The target is a DUF1064 domain-containing protein.

Target sequence: MTIEELRKHSREITSRSYGSGTSKYHAERVGGHASKKEHNRANQLKLMQRAGVISGLREQVSYVVIPAQRDGAGKLLEHACRYIADFVYYDKNGELVVEDTKGFKTPEYKIKRKLMLLVHGIRIKET

Starting minibinder sequence: SVAEDARRASILRELFEAIKRDYGIDVMGDGIDPDPDDSDDMRRLKKLARRLRRIYDRLERRLAAAQ

Computed backbone of the complex, before any changes:
Amino acid sequence: MTIEELRKHSREITSRSYGSGTSKYHAERVGGHASKKEHNRANQLKLMQRAGVISGLREQVSYVVIPAQRDGAGKLLEHACRYIADFVYYDKNGELVVEDTKGFKTPEYKIKRKLMLLVHGIRIKET
Amino acid sequence: SVAEDARRASILRELFEAIKRDYGIDVMGDGIDPDPDDSDDMRRLKKLARRLRRIYDRLERRLAAAQ
């Protein structure tokens, strides 16, 4: 089968049939990336870069959305608040693309997505 | 700078309104305190919200001292 099950820790879903013709999907995701979708997208983007369609591909790129907070003596009071983008690259027109491929979007991610727009003017491409 | 602090405070106020609208959580009130019944997602959201509130309070104190 495919390499779609690259997970550090797996979950199982038992599927049973009672003769009604109804079945359940296995919802388990396994990957070296966070999900099958992210893994497939990474491979796609690498091929696109080899073909010259995109350039400057980077993975897991950190953006500071709120800087570290320090007192008058320089002592750290709060760490920087960061968003980690799955992929960053330049498209065929030379425009910056910041991409996130997570299927389920946590409330924390949605807040950081808003901060990326407000602080950096970056609309995240969600795939 | 005072101008930069004011801009950051404005961004955080807008974000707090979005959190209240989307999750019913008043970041400026006690709605961000931990609750034993919170889901993992809610726990992480509240932790981030409490950190943002501390940053906001510090910005407002600096702005008040400058005015």

All structures and effects on binding described here are computed predictions, not measurements.

## Round 1: I19W

Per the model, I19W probably lowers affinity for the target by a wide margin. In the starting design, which serves as the parent sequence, I19 lies in the binder's first helix and rests against target I111. With tryptophan there, the binder cannot be placed on the target with confidence. A plausible inference is that the indole ring is too large for the space that isoleucine occupies. The substitution is not kept.

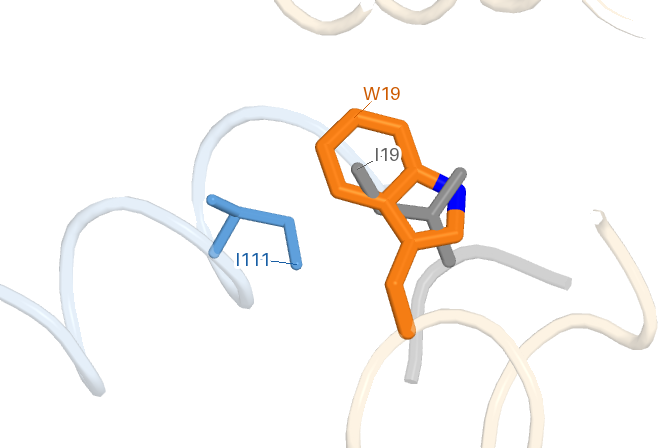
I19W beside target I111, with the old side chain in gray, the new one in orange and the target residue in blue. Throughout, dashed lines are the polar contacts of just the one model drawn; the text goes by what most predictions agree on, which may be fewer bonds.

## Round 2: L15R

The binder is next modified through L15R, and its predicted affinity falls steeply. Binder L15, also in the first helix, lies against I111, K114 and L115 on a target helix, whereas the arginine variant has no dependable predicted arrangement. Burying a charged group against this largely nonpolar surface is likely to be costly, and the extra length may add crowding. The parent sequence is unchanged.

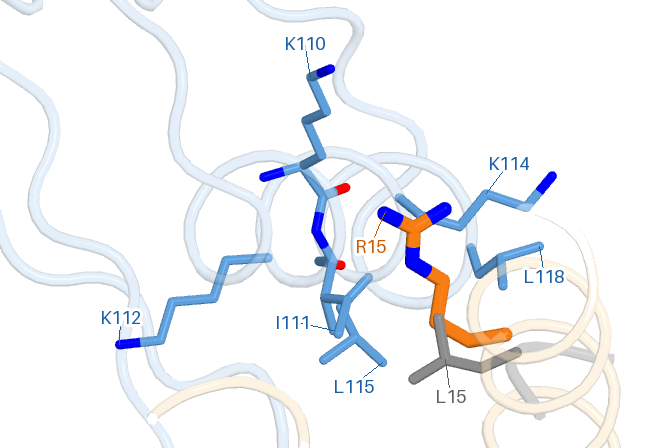
L15R, with the variant laid onto the earlier design's pose, near target I111, K114, L115 and L118.

## Round 3: R54G

Our model suggests that R54G hinders recognition of the target. From the binder's second helix, R54 lies along E78 in a target loop and forms a salt bridge with it. Glycine has no side chain to do either, and it also tends to destabilize helices. Both effects could contribute, but the variant's placement is too uncertain to separate them. Arginine is retained.

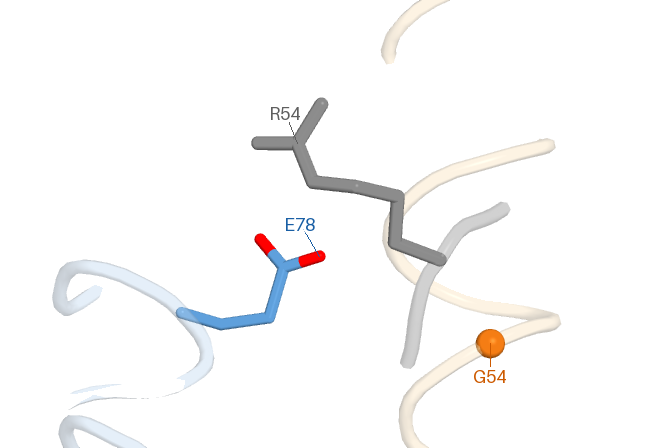
R54G shown with target E78.

## Round 4: R58I

With R58I, the modelled complex seems much more tightly bound. In the second helix, binder R58 touches target L77, while its replacement reaches both L77 and Q69. The binder also shifts on the target, and its R62 gains a hydrogen bond to target Q69. A compact nonpolar side chain probably suits the leucine better than a long, charged one, and may let this end of the helix settle against the loop. R58I enters the parent sequence.

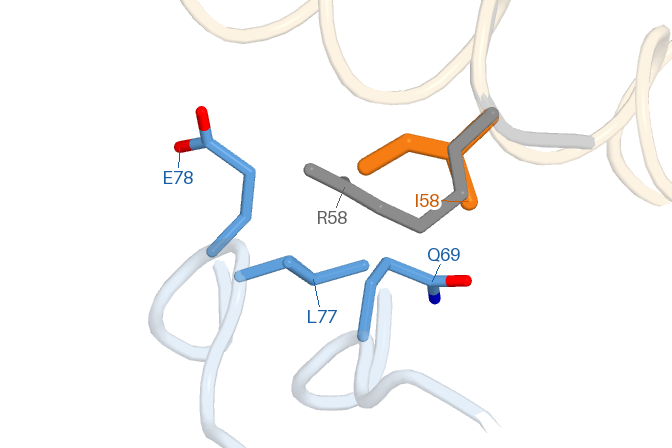
R58I, with the old binder laid onto the new pose, near target Q69, L77 and E78.

## Round 5: Y23R

Binding is evaluated for Y23R, which is predicted to hurt it severely. Binder Y23, in the first helix, sits against target P107. Arginine still touches that proline, although the binder moves relative to the target. Aromatic rings stack well on proline, so the loss may reflect the exchange of a broad, rigid face for a flexible, charged chain. Tyrosine stays.

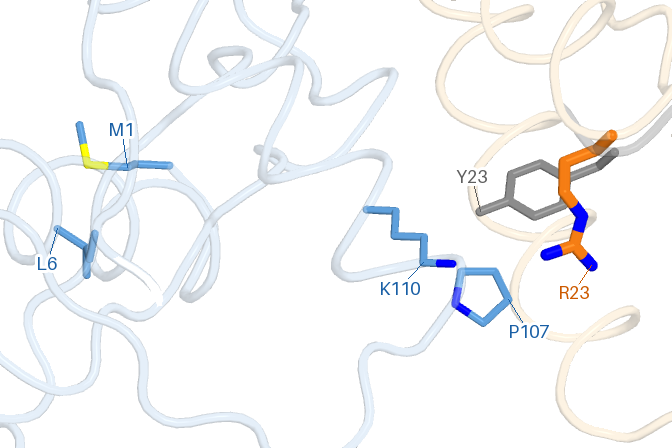
Y23R shown with target M1, L6, P107 and K110.

## Round 6: R54K

For R54K, the prediction is that binding is essentially flat. Lysine remains in contact with target E78 but lacks the salt bridge made by arginine. Taken with the glycine result, obtained on an earlier parent sequence, this suggests that a long, helix-compatible side chain lying against E78 matters more than the salt bridge itself. The substitution is not adopted.

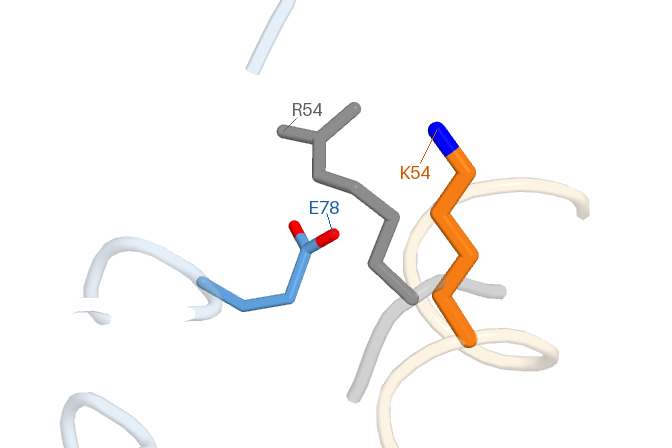
R54K shown with target E78.

## Round 7: R62V

Per the model, R62V probably lowers affinity for the target sharply. In the parent sequence, R62 extends from late in the second helix to form hydrogen bonds with target Q69 and the backbone of target R70. Valine makes no consistent contact with the target. Its side chain is short and cannot form hydrogen bonds, so this end of the helix presumably loses its attachment to the loop. R62 is kept.

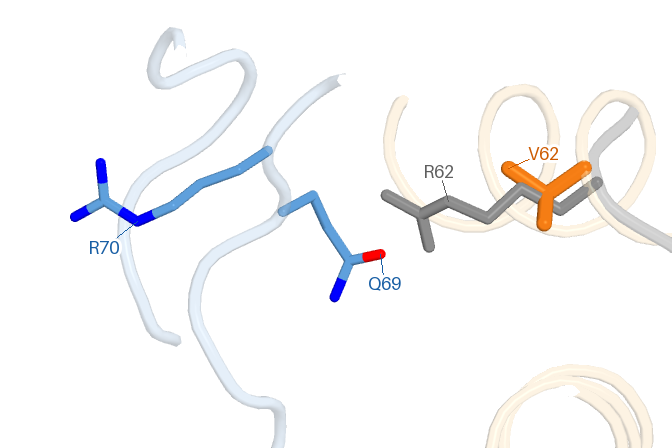
R62V shown with target Q69 and R70.

## Round 8: D41T

When the binder is modified through D41T, its computed affinity falls a long way. Binder D41, early in the second helix, touches target P107, and threonine does the same, so the contacts do not explain the loss. Aspartate often stabilizes the beginning of a helix, and its charge might complement nearby basic residues, but both ideas remain conjecture. The substitution is set aside.

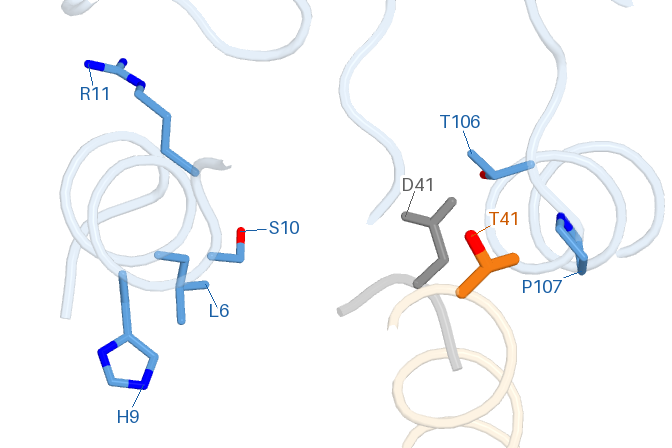
D41T shown with target L6, H9, S10, R11, T106 and P107.

## Round 9: D41L

Our model suggests that D41L greatly hinders recognition of the target. Leucine preserves the contact with target P107, and binder R44 even gains a salt bridge with target E108, which again leaves the result unexplained by the contacts. Since a small polar residue and a larger nonpolar one both fare poorly, the position may depend on the carboxylate that both lack. Aspartate remains in the parent sequence.

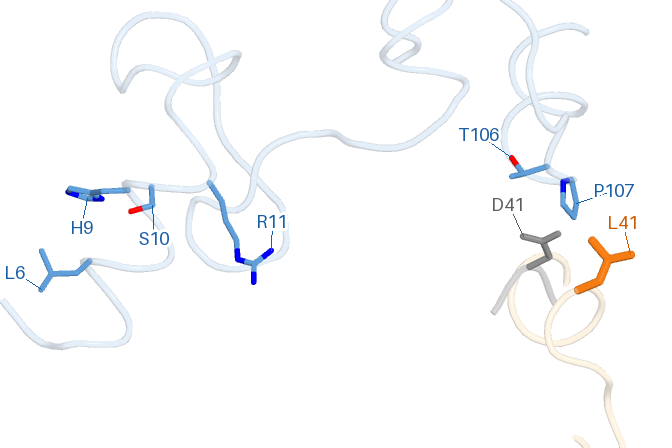
D41L shown with target L6, H9, S10, R11, T106 and P107.

## Round 10: I19L

With I19L, the predicted complex seems far more loosely bound. Leucine meets target I111 as isoleucine does, but the neighbouring binder residue A18 loses its contact with target K114. The two side chains have the same volume and differ in where they branch, which may alter how the first helix is seated. Together with the tryptophan result, this points to a need for a particular shape as well as nonpolar character. I19 is retained.

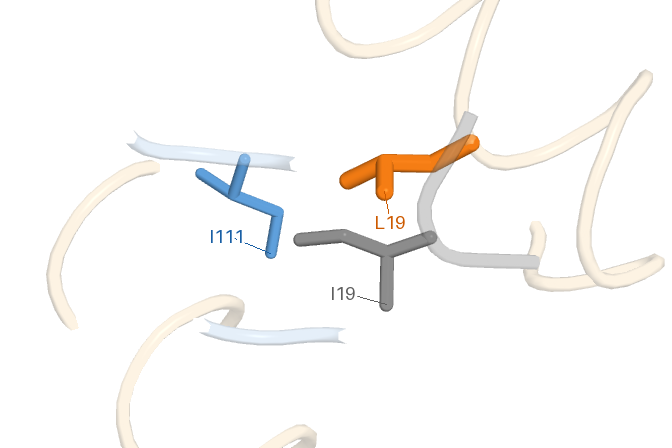
I19L shown with target I111.

## Round 11: V27P

Binding is evaluated for V27P, which is expected neither to help nor to hurt it appreciably. Position 27 lies in a loop of the binder, and neither valine nor proline has a lasting contact with the target. A loop away from the interface can plausibly absorb the restricted backbone of proline without disturbing the helices. The parent sequence keeps valine.

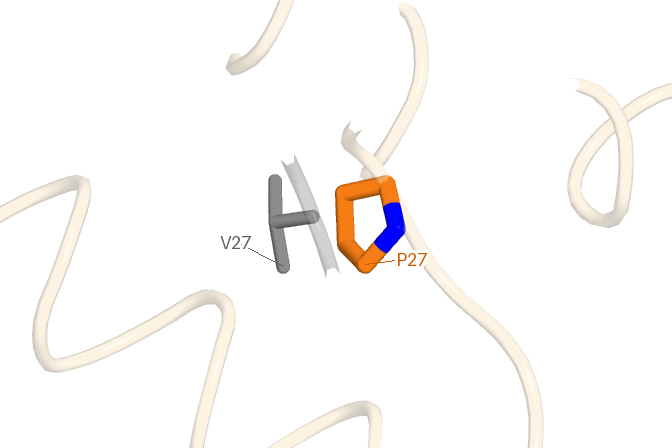
V27P, with no target residue close enough to be drawn.

## Round 12: L15V

The computed call for L15V is that binding is up. Whereas leucine touches target I111, K114 and L115, valine touches only I111 and L115, and binder L45 also loses contact with target I111. Added contacts therefore cannot account for the gain. One reading, consistent with the arginine result, is that space here is tight and a smaller nonpolar side chain fits with less strain. L15V joins R58I in the parent sequence.

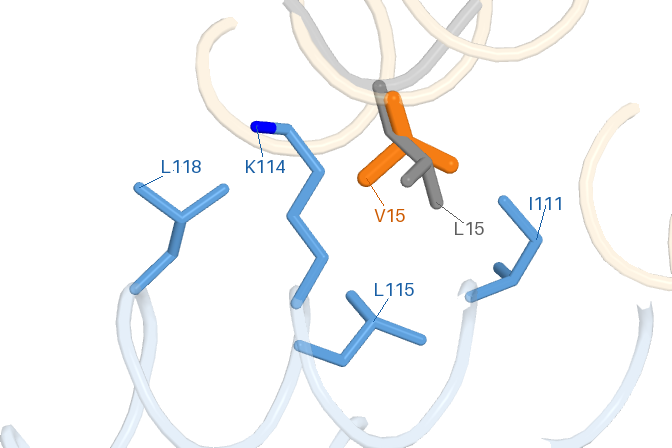
L15V, with the old binder laid onto the new pose, near target I111, K114, L115 and L118.

## Round 13: I11M

Per the model, I11M probably does little to alter affinity for the target. Binder I11, in the first helix, lies against target L118 and V119. Methionine keeps these partners and also reaches target L115. The wider contact may be offset by the cost of ordering a more flexible side chain, and the site appears to accept either nonpolar residue. The substitution is not carried forward.

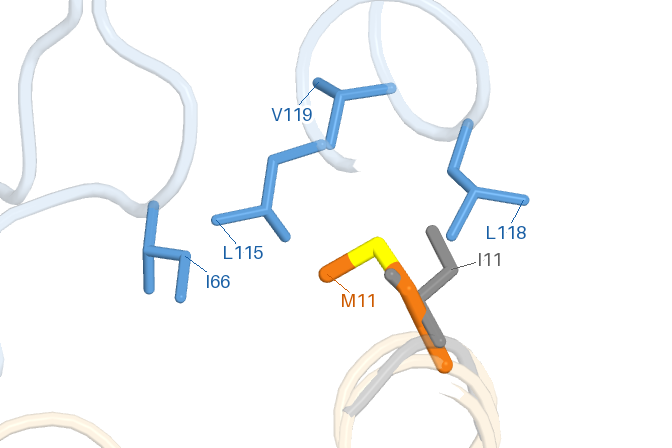
I11M shown with target I66, L115, L118 and V119.

## Round 14: L45I

The binder is modified through L45I, and its predicted affinity falls. Both leucine and isoleucine touch target P107 from this position in the second helix, but in the variant binder D41 no longer meets target T106. Moving the branch closer to the backbone may displace the preceding helical turn, where position 41 has already appeared sensitive to change. Leucine stays.

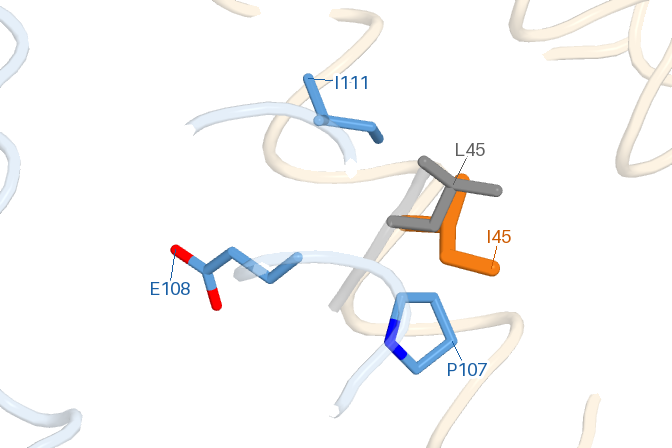
L45I shown with target P107, E108 and I111.

## Round 15: L48Q

Our model suggests that L48Q strongly hinders recognition of the target. In the parent sequence, L48 projects from the second helix onto target I111 and K112, while the glutamine variant yields no reliable binding geometry. Leucine can cover both the isoleucine and the aliphatic stem of the lysine. An amide in its place would probably shed water without finding hydrogen-bonding partners in return. L48 is kept.

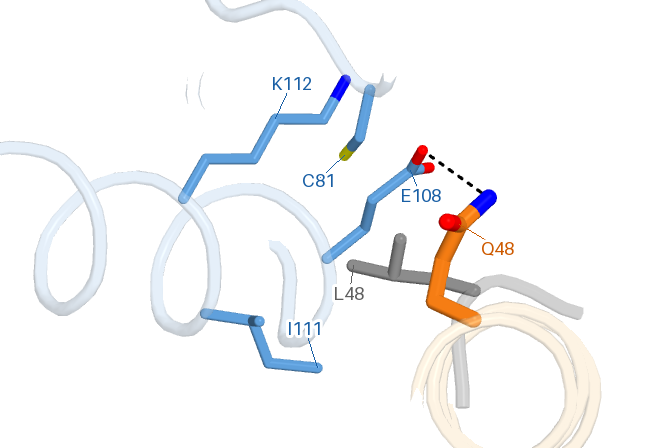
L48Q shown with target C81, E108, I111 and K112.

## Round 16: R51K

For R51K, the prediction is that binding is up. Binder R51, in the second helix, leans on target H79 and forms hydrogen bonds with the backbone of H79 and A80. Lysine keeps the bond to A80, gives up H79 and rests against target C81. Because the charge is unchanged, the benefit may come from a slimmer side chain fitting better where the target's loop meets a strand. R51K is carried forward.

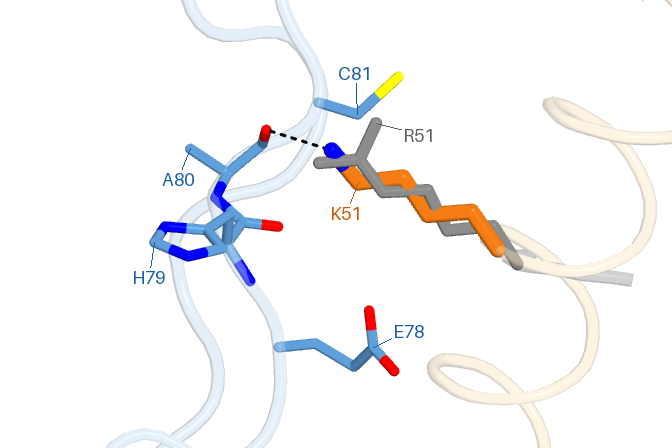
R51K shown with target E78, H79, A80 and C81.

## The resulting design and the target's preferences

The best design overall is R58I+L15V+R51K, which is predicted to bind far better than the starting sequence and has a confidently modelled interface.

Final minibinder sequence: SVAEDARRASILREVFEAIKRDYGIDVMGDGIDPDPDDSDDMRRLKKLARKLRRIYDILERRLAAAQ

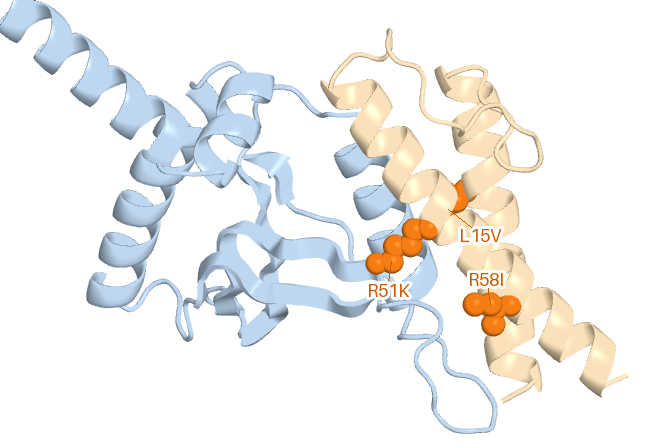
The whole final complex, with the target in pale blue, the binder in pale orange and the side chains that differ from the start as orange spheres.

The predictions favor a closely fitted nonpolar surface against the target helix that bears I111, L115, L118 and V119. Among the residues compared, this means a small valine at binder position 15, isoleucine at 19 and leucine at 48, with either isoleucine or methionine at 11. Around target T106 and P107, they favor the binder's aromatic Y23, acidic D41 and aliphatic L45.

Along the target's loop and the adjoining strand, the preferred chemistry is mixed. Binder position 51 does best with lysine bonding to the backbone of target A80, position 58 with isoleucine against target Q69 and L77, and position 62 with arginine bonding to target Q69 and the R70 backbone. Position 54 accepts either long basic side chain beside target E78.

The predictions argue against charged or polar residues at binder positions 15 and 48, a bulky ring at 19, loss of the ring at 23 or the carboxylate at 41, and short side chains at 54 and 62. Even exchanging leucine and isoleucine is expected to weaken binding at positions 19 and 45, so this target appears to select for side-chain shape as well as chemical class.